# Reshaping a nanobody against a Streptomyces single-stranded DNA-binding protein

The target is a single-stranded DNA-binding protein from Streptomyces.

Target sequence: MALPTITATGNLAADPELRSTANGTAVATFTVACNDNRKNDRGEWEQVGTTWLRCTAWQQRAELVAEQLTKGDTVTITGRLKQDDYEKDGAKHTAYQVDVIEVARPIRPGGSRRSGAAGRTGLSTSSEPWGGPSAPHTQQPPF

Starting nanobody, numbered sequentially along the chain: DVQLQASGGGSVQAGGSLRLSCVASQNISRFFLLGWYRQVPGSQRERVALIWKGKTYYAGSVEGRFTISRDNAKNSIYLQMNNLKPEDSAVYYCRAGSRSTYWGQGTQVTVSS

Computed backbone of the complex, before any changes:
Amino acid sequence: MALPTITATGNLAADPELRSTANGTAVATFTVACNDNRKNDRGEWEQVGTTWLRCTAWQQRAELVAEQLTKGDTVTITGRLKQDDYEKDGAKHTAYQVDVIEVARPIRPGGSRRSGAAGRTGLSTSSEPWGGPSAPHTQQPPF
Amino acid sequence: DVQLQASGGGSVQAGGSLRLSCVASQNISRFFLLGWYRQVPGSQRERVALIWKGKTYYAGSVEGRFTISRDNAKNSIYLQMNNLKPEDSAVYYCRAGSRSTYWGQGTQVTVSS
């Protein structure tokens, strides 16, 4: 067993995708965006990068992922990391794939957002002191 | 807070058909995943059929014989089971979920040779 195990927290870039293999095994894939945010000299949070993890879950975990996760959800994953190198438009790229061992929603003071009272929560709040704002909607994983 | 009531089980000879029904206490359009599972004593509950985002998924052992469907107006999930075999005998459970998983109480299907 040579592949490293990682733990990472981030947000789903899109809804999970569920499929079946030829043998009927359920497989779910989802991409986790791990944003690298830092306070600048003015004390404002800014995004300085994003690491994209393409996660795969199998069988019953795949069903639970498809059932319980949607775009934007914050998750913590643990799994085996594999680097996948490819070419696109004549340039070399790297993608990171994770074979999921565990996926969870972290317990956070997320209730600080005004959910439920307004019926619509278009507010973007800086409720995560270590994280800063999420990536723009137009940002997409390279793969 | 979500209740699922399964029905339609019974005894049938091999080659026969049954239709299972599952009525939900809430609007089923809210769920991301709907499904039917089955279990024999001493074994793990296994997937029979699912609906996820308008697409259906079947276990290989039932593909071509079983059809899962839904009726949002009746808050119901169905499993049409054709060409039944003795190995299809089990307690059948319906499932629904979007953040949490909810299960029905089960309905017994018995297929005799």

All structures and binding effects here are computed, and experiments might show something different.

## Trial 1: F32D and G97K

In CDR1, Phe32 rests against target Glu67 and Thr70, while Gly97 in CDR3 grazes Glu67. The variant is one to drop, with far worse predicted binding than the start. No reliable pose emerges, but a carboxylate beside Glu67 or crowding by the lysine could be responsible.

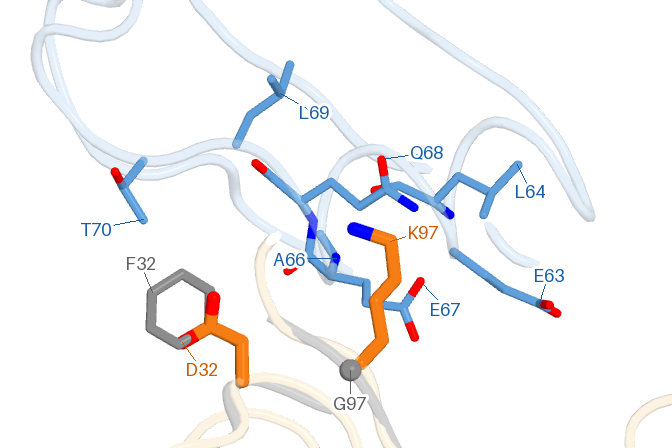
F32D and G97K overlaid on the earlier pose near target Glu67 and Thr70, with old side chains gray, new ones orange and target residues blue. The close-ups each come from a single predicted structure, whose polar contacts are dashed; only those that persist from model to model count as bonds in the text.

## Trial 2: W52L and Y57I

In CDR2, Trp52 covers target Pro16, Glu17, Leu18 and Ala66, hydrogen-bonding to the Ala66 backbone. Tyr57 lies on target Leu18 and Arg19 and bonds to the Leu18 backbone. Predicted affinity falls sharply, and the binder cannot be placed with confidence. Neither aliphatic side chain can form those hydrogen bonds, which may contribute.

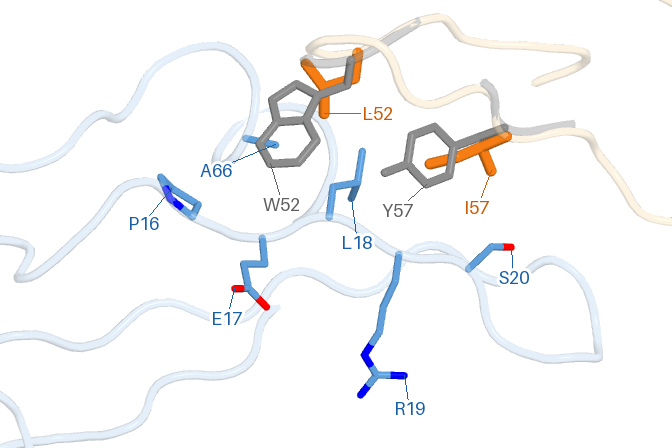
W52L and Y57I beside target Pro16 to Ser20 and Ala66.

## Trial 3: Y57I and R99S

The replacement of Tyr57 returns, paired with one in CDR3. There Arg99 bonds to the target's Gln68 backbone and forms a salt bridge with Asp73, but presses against its Arg105. This form is predicted to perform better than the start, and both replacements carry forward.

Ile57 still lies on target Leu18 and Arg19, Ser99 makes little contact, and binder Lys55 gains a salt bridge to target Glu17. Relieving repulsion between the arginines plausibly helps. Since Ile57 is tolerated here, W52L becomes the likelier culprit in trial 2.

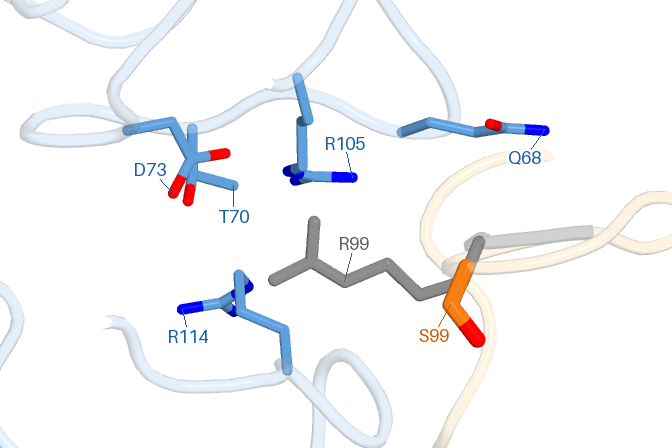
R99S near target Gln68, Asp73 and Arg105.

## Trial 4: R95Y and G97Y

Arg95 in CDR3 forms salt bridges with Glu63 and Glu67 on the target's helix, which Gly97 hardly reaches. Versus the best design so far, the variant is predicted to bind worse. The pose changes, with Tyr95 meeting target Ser20 and Gly24, and Tyr97 meeting target Ala26 and Gln59. Each tyrosine finds a backbone hydrogen bond, apparently a poor exchange for the salt bridges.

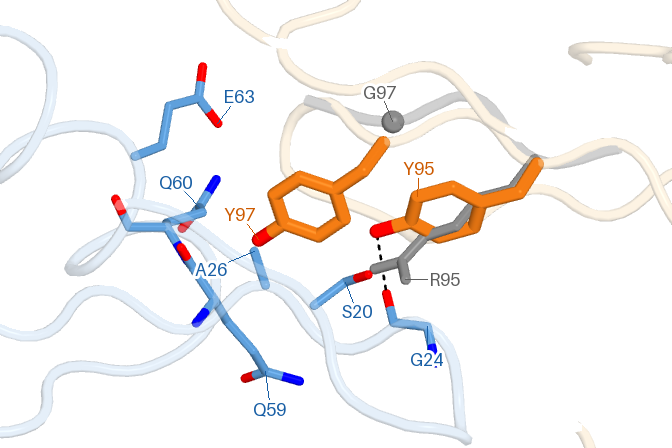
R95Y and G97Y near target Gly24, Gln59 and Glu63, with the old binder overlaid on the new pose.

## Trial 5: R30D, F32H and S99T

Arg30 in CDR1 bonds to the backbone of the target's tail at Ser115 and Ala117. Phe32 touches that tail as well as target Glu67 and Thr70, and Ser99 brushes target Gln68 and Arg114. The predicted comparison comes out in the variant's favor, and all three replacements stay.

His32 hydrogen-bonds to the target's Glu67 backbone, Thr99 leans on target Arg114, and Asp30 has no lasting partner. The histidine's bond is an attractive explanation, though its contribution is not isolated.

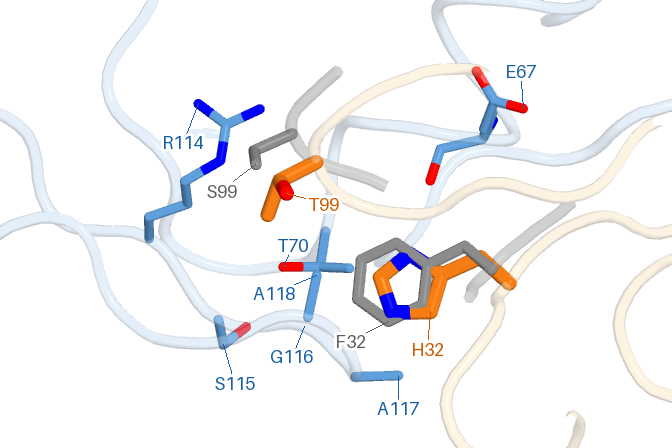
F32H and S99T with target Glu67, Thr70 and Arg114 to Ala118.

## Trial 6: D30N, K55W and R95L

Asp30 is free of the target, Lys55 in CDR2 now bonds to the target's Leu18 backbone, and Arg95 pairs with the helix glutamates. When these replacements are introduced, the modelled complex is far weaker and has no dependable pose. Losing the arginine's charge is the leading suspect, although the bulky tryptophan could also interfere.

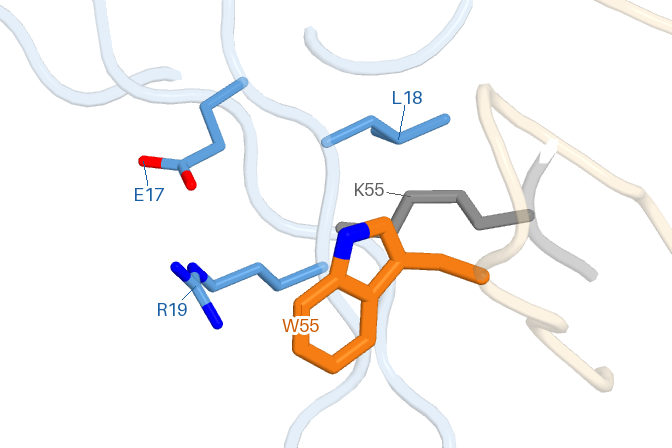
K55W beside target Glu17, Leu18 and Arg19.

## Trial 7: H32M, R95H and T99M

His32 holds the target's Glu67 backbone, Arg95 bridges target Glu63 and Glu67, and Thr99 touches target Arg114. This variant is set aside, as it is predicted to bind worse.

Met32 keeps only packing, Met99 meets target Arg105, and His95 hydrogen-bonds to Glu67 without either salt bridge. Binder Tyr37, Lys55 and Thr101 also lose contacts, suggesting a wider loosening of the interface.

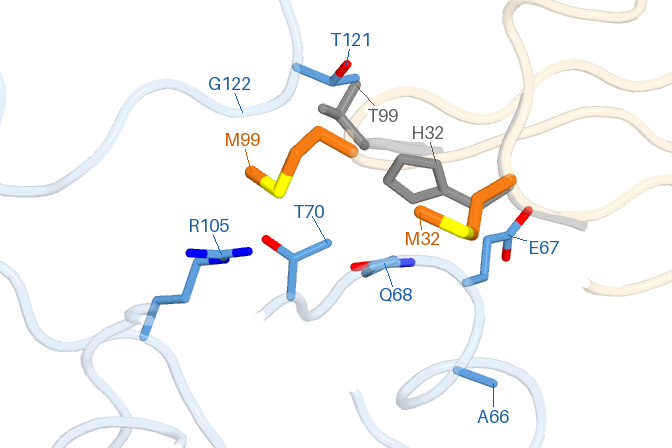
H32M and T99M near target Glu67, Thr70 and Arg105.

## Trial 8: D30R, H32D and T99R

The original arginines replace the unengaged Asp30 and Thr99, which rests on target Arg114, while aspartate replaces His32 at target Glu67. This form performs worse in the prediction than the best design so far.

Arg30 finds no stable partner, and Asp32 scarcely reaches Glu67. Arg99 regains target Asp73 but again sits against target Arg105. Like charges at positions 32 and 99 probably compound the loss of the histidine's bond.

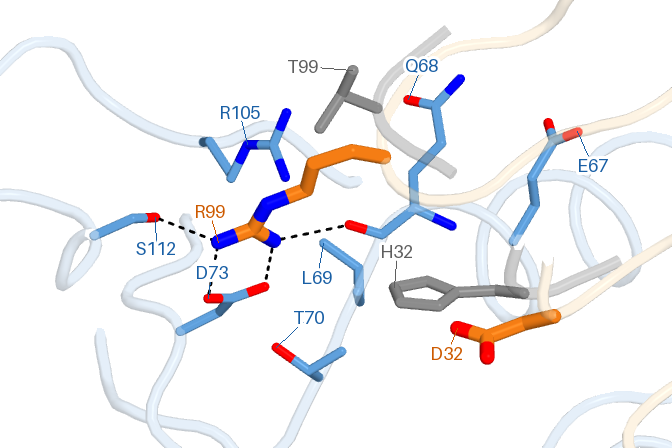
H32D and T99R near target Glu67, Asp73 and Arg105.

## Trial 9: R95D and G97L

Arg95 offsets the charges of target Glu63 and Glu67, with Gly97 just beside the latter. Versus the best design so far, predicted binding is far worse, and no convincing pose forms. An aspartate facing two glutamates should be repelled, and leucine may not fit the glycine's space.

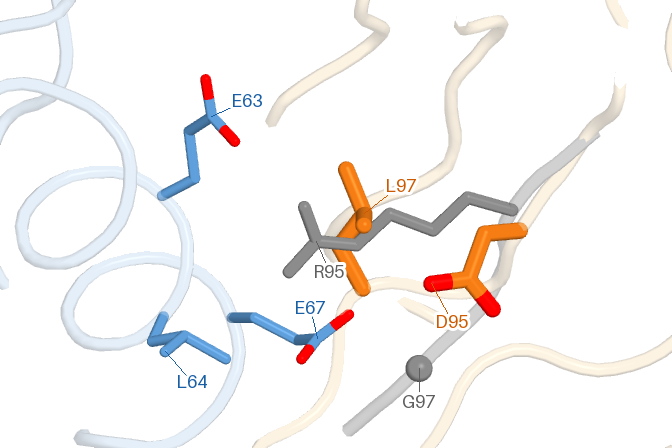
R95D and G97L overlaid on the earlier pose at target Glu63, Leu64 and Glu67.

## Trial 10: D30V and T101Q

Asp30 makes no persistent contact, whereas Thr101 in CDR3 hydrogen-bonds to target Glu67 and Gln68. The computed comparison goes heavily against the variant.

Val30 remains unengaged. Gln101 touches Glu67 but makes neither bond, although binder Gly97 gains a backbone bond to that glutamate. The threonine's short reach probably places its hydroxyl where a longer amide cannot substitute.

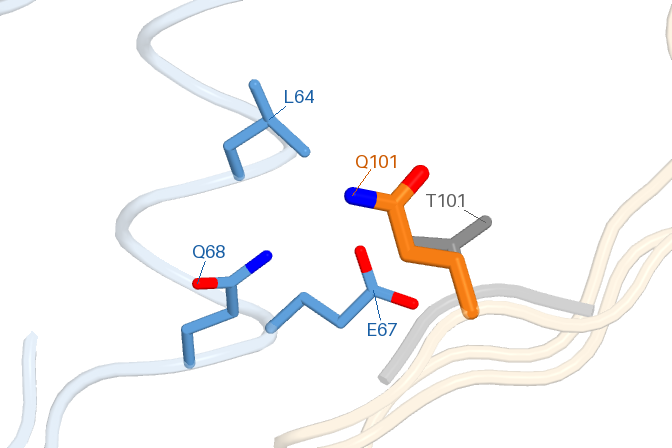
T101Q near target Leu64, Glu67 and Gln68, with the old binder overlaid on the new pose.

## Trial 11: D30G, R95F and A96P

Asp30 has no regular partner, Arg95 holds the target's glutamate pair, and neighboring Ala96 skims target Glu67. With these replacements, the predicted complex is much weaker and its geometry uncertain. Phenylalanine cannot form salt bridges, and proline may distort the base of CDR3.

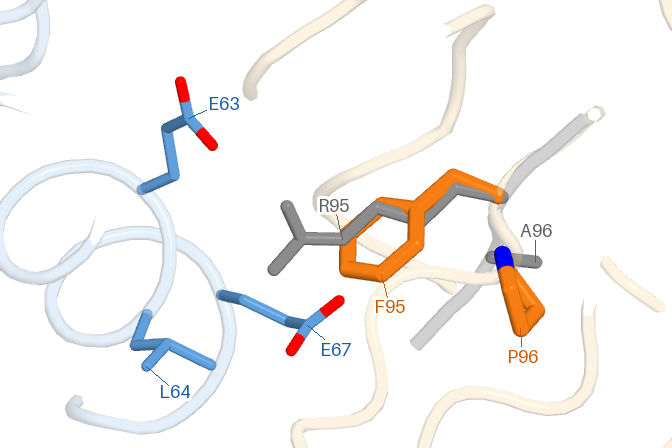
R95F and A96P overlaid on the earlier pose at target Glu63, Leu64 and Glu67.

## Trial 12: W52H and T99S

Trp52 spans the target from Pro16 through Leu18 across to Ala66, and Thr99 contacts target Arg114. The variant is a keeper, predicted to bind better, and both replacements carry forward.

His52 retains the packing on Leu18 and Ala66 and the bond to the Ala66 backbone. Ser99 only brushes target Gln68, and binder Lys55 loses its bond to Leu18. Histidine and tryptophan share a ring NH that leucine lacks, which may be why histidine is accepted. The contacts do not explain the improvement itself.

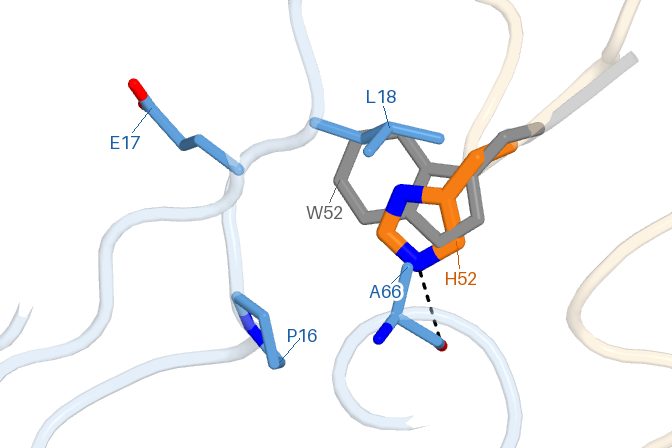
W52H among target Pro16, Glu17, Leu18 and Ala66.

## Trial 13: K53R and I57Q

In CDR2, Lys53 forms a salt bridge with target Asp15, and Ile57 lies along the target strand from Leu18 to Ser20. Predicted affinity is diminished relative to the best design so far.

Arg53 keeps the bridge and adds hydrogen bonds to target Leu69 and Thr70, while Gln57 bonds to Leu18 and Ser20. Binder Leu50, however, loses contact with target Glu63. The added bonds may not repay the cost of stripping water from these polar groups.

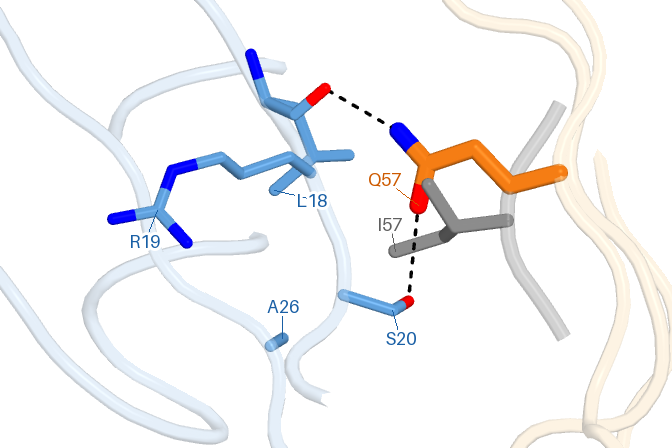
I57Q beside target Leu18, Arg19, Ser20 and Ala26.

## Trial 14: H32V and L33Y

His32 bonds to the target's Glu67 backbone, and its CDR1 neighbor Leu33 nestles against target Glu63 and Glu67. This form is predicted to perform far worse, with no trustworthy pose. Valine cannot supply the hydrogen bond, and tyrosine may be too large to sit against the helix.

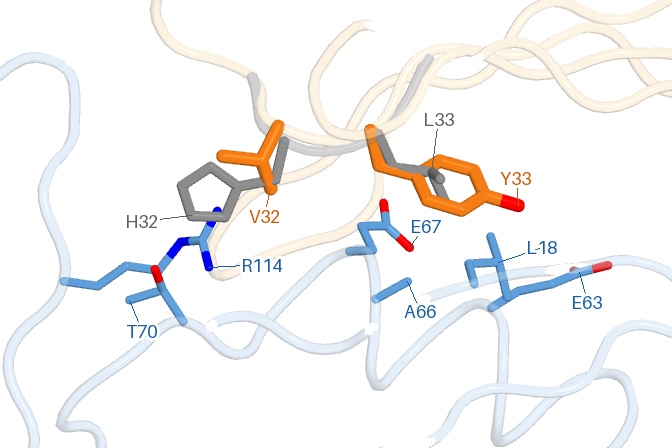
H32V and L33Y near target Glu63, Ala66 and Glu67.

## Trial 15: I57Q and T101N

Ile57 covers target Leu18 to Ser20, and Thr101 bonds to target Glu67. Versus the best design so far, the variant is expected to bind far worse, and its placement is unresolved. I57Q accompanies a smaller loss in trial 13, so suspicion falls on again replacing the threonine with an amide.

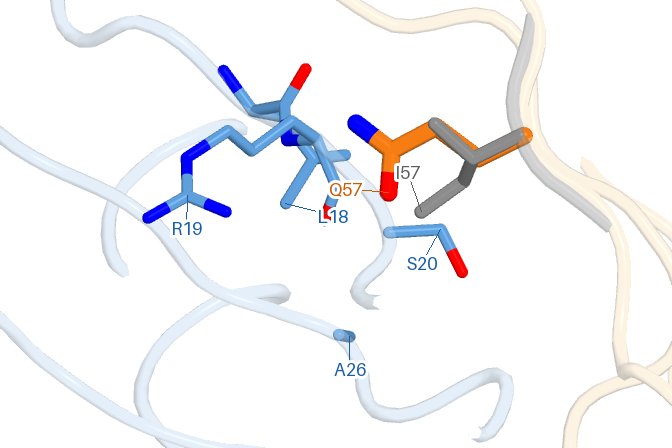
I57Q overlaid on the earlier pose at target Leu18 to Ser20 and Ala26.

## Trial 16: I57F and S98T

Ile57 follows the same target strand, while Ser98 in CDR3 lightly touches target Glu67 and Gln68. Set against the best design so far, predicted binding comes out worse.

Phe57 contacts only target Arg19, binder Arg47 loses its packing on target Ala26, and Thr98 stays peripheral. The rigid ring seems to fit the strand less well than isoleucine.

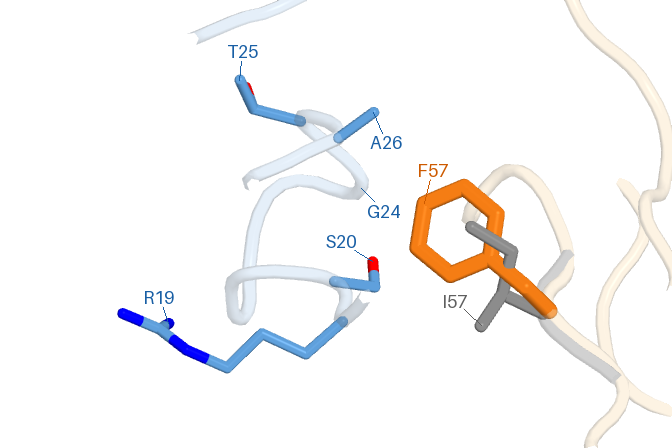
I57F near target Arg19, Ser20 and Ala26, with the old binder overlaid on the new pose.

## Trial 17: L33K and R95H

Leu33 and Arg95 both engage target Glu63 and Glu67, through packing and charge respectively. When both are replaced, the modelled complex is far weaker and lacks a credible pose. A lysine nearby apparently cannot stand in for the arginine, and may sacrifice the leucine's fit.

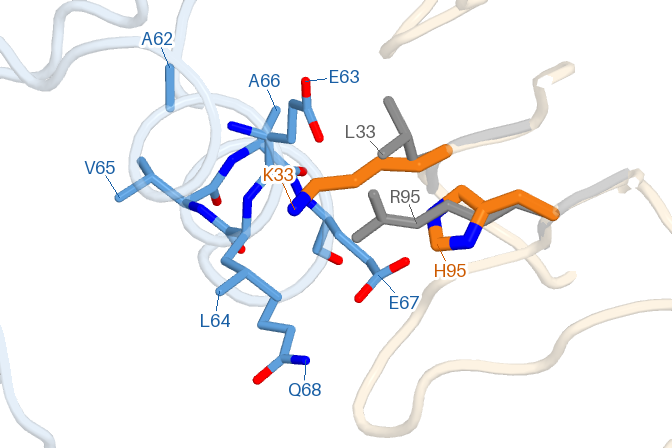
L33K and R95H overlaid on the earlier pose along target Ala62 to Gln68.

## What this target wants from a binder

The best design overall comes from trial 12 and carries R30D, F32H, W52H, Y57I and R99S. It is predicted to bind far better than the start, with a confidently modelled interface.

Final sequence: DVQLQASGGGSVQAGGSLRLSCVASQNISDFHLLGWYRQVPGSQRERVALIHKGKTIYAGSVEGRFTISRDNAKNSIYLQMNNLKPEDSAVYYCRAGSSSTYWGQGTQVTVSS

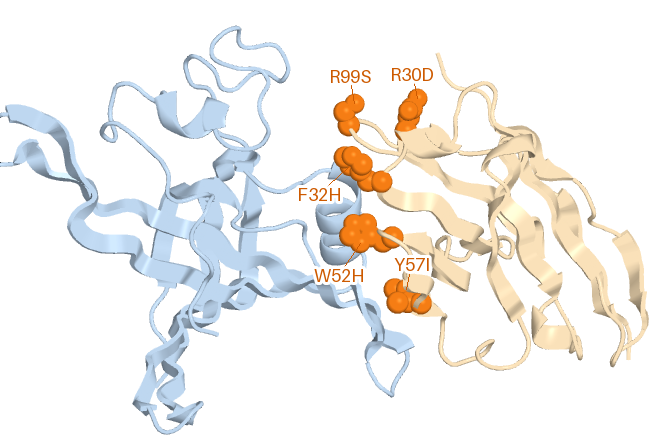
The final complex, with the target pale blue, the binder pale orange and side chains that differ from the start as orange spheres.

The predictions favor a binder organized around target Glu63 and Glu67. Binder Arg95 bridges both, Leu33 packs against them, and Thr101 and His32 hydrogen-bond to Glu67. Framework Tyr37 and Arg47 and CDR2 Leu50, none of them varied, surround Glu63.

Elsewhere in CDR2, they favor a ring at 52 that can donate a hydrogen bond to the target's Ala66 backbone, lysine at 53 opposite target Asp15, and isoleucine at 57 along the strand. Binder position 99 does best with serine or threonine, while Asp30 makes no steady contact.

They disfavor removing Arg95, placing amides at 101, adding bulk at 33 or 97, and putting aspartate at 32 or arginine at 99 beside like charges. Extra hydrogen bonds alone do not ensure better predicted binding. Because every trial combines replacements, these preferences at single positions remain inferences.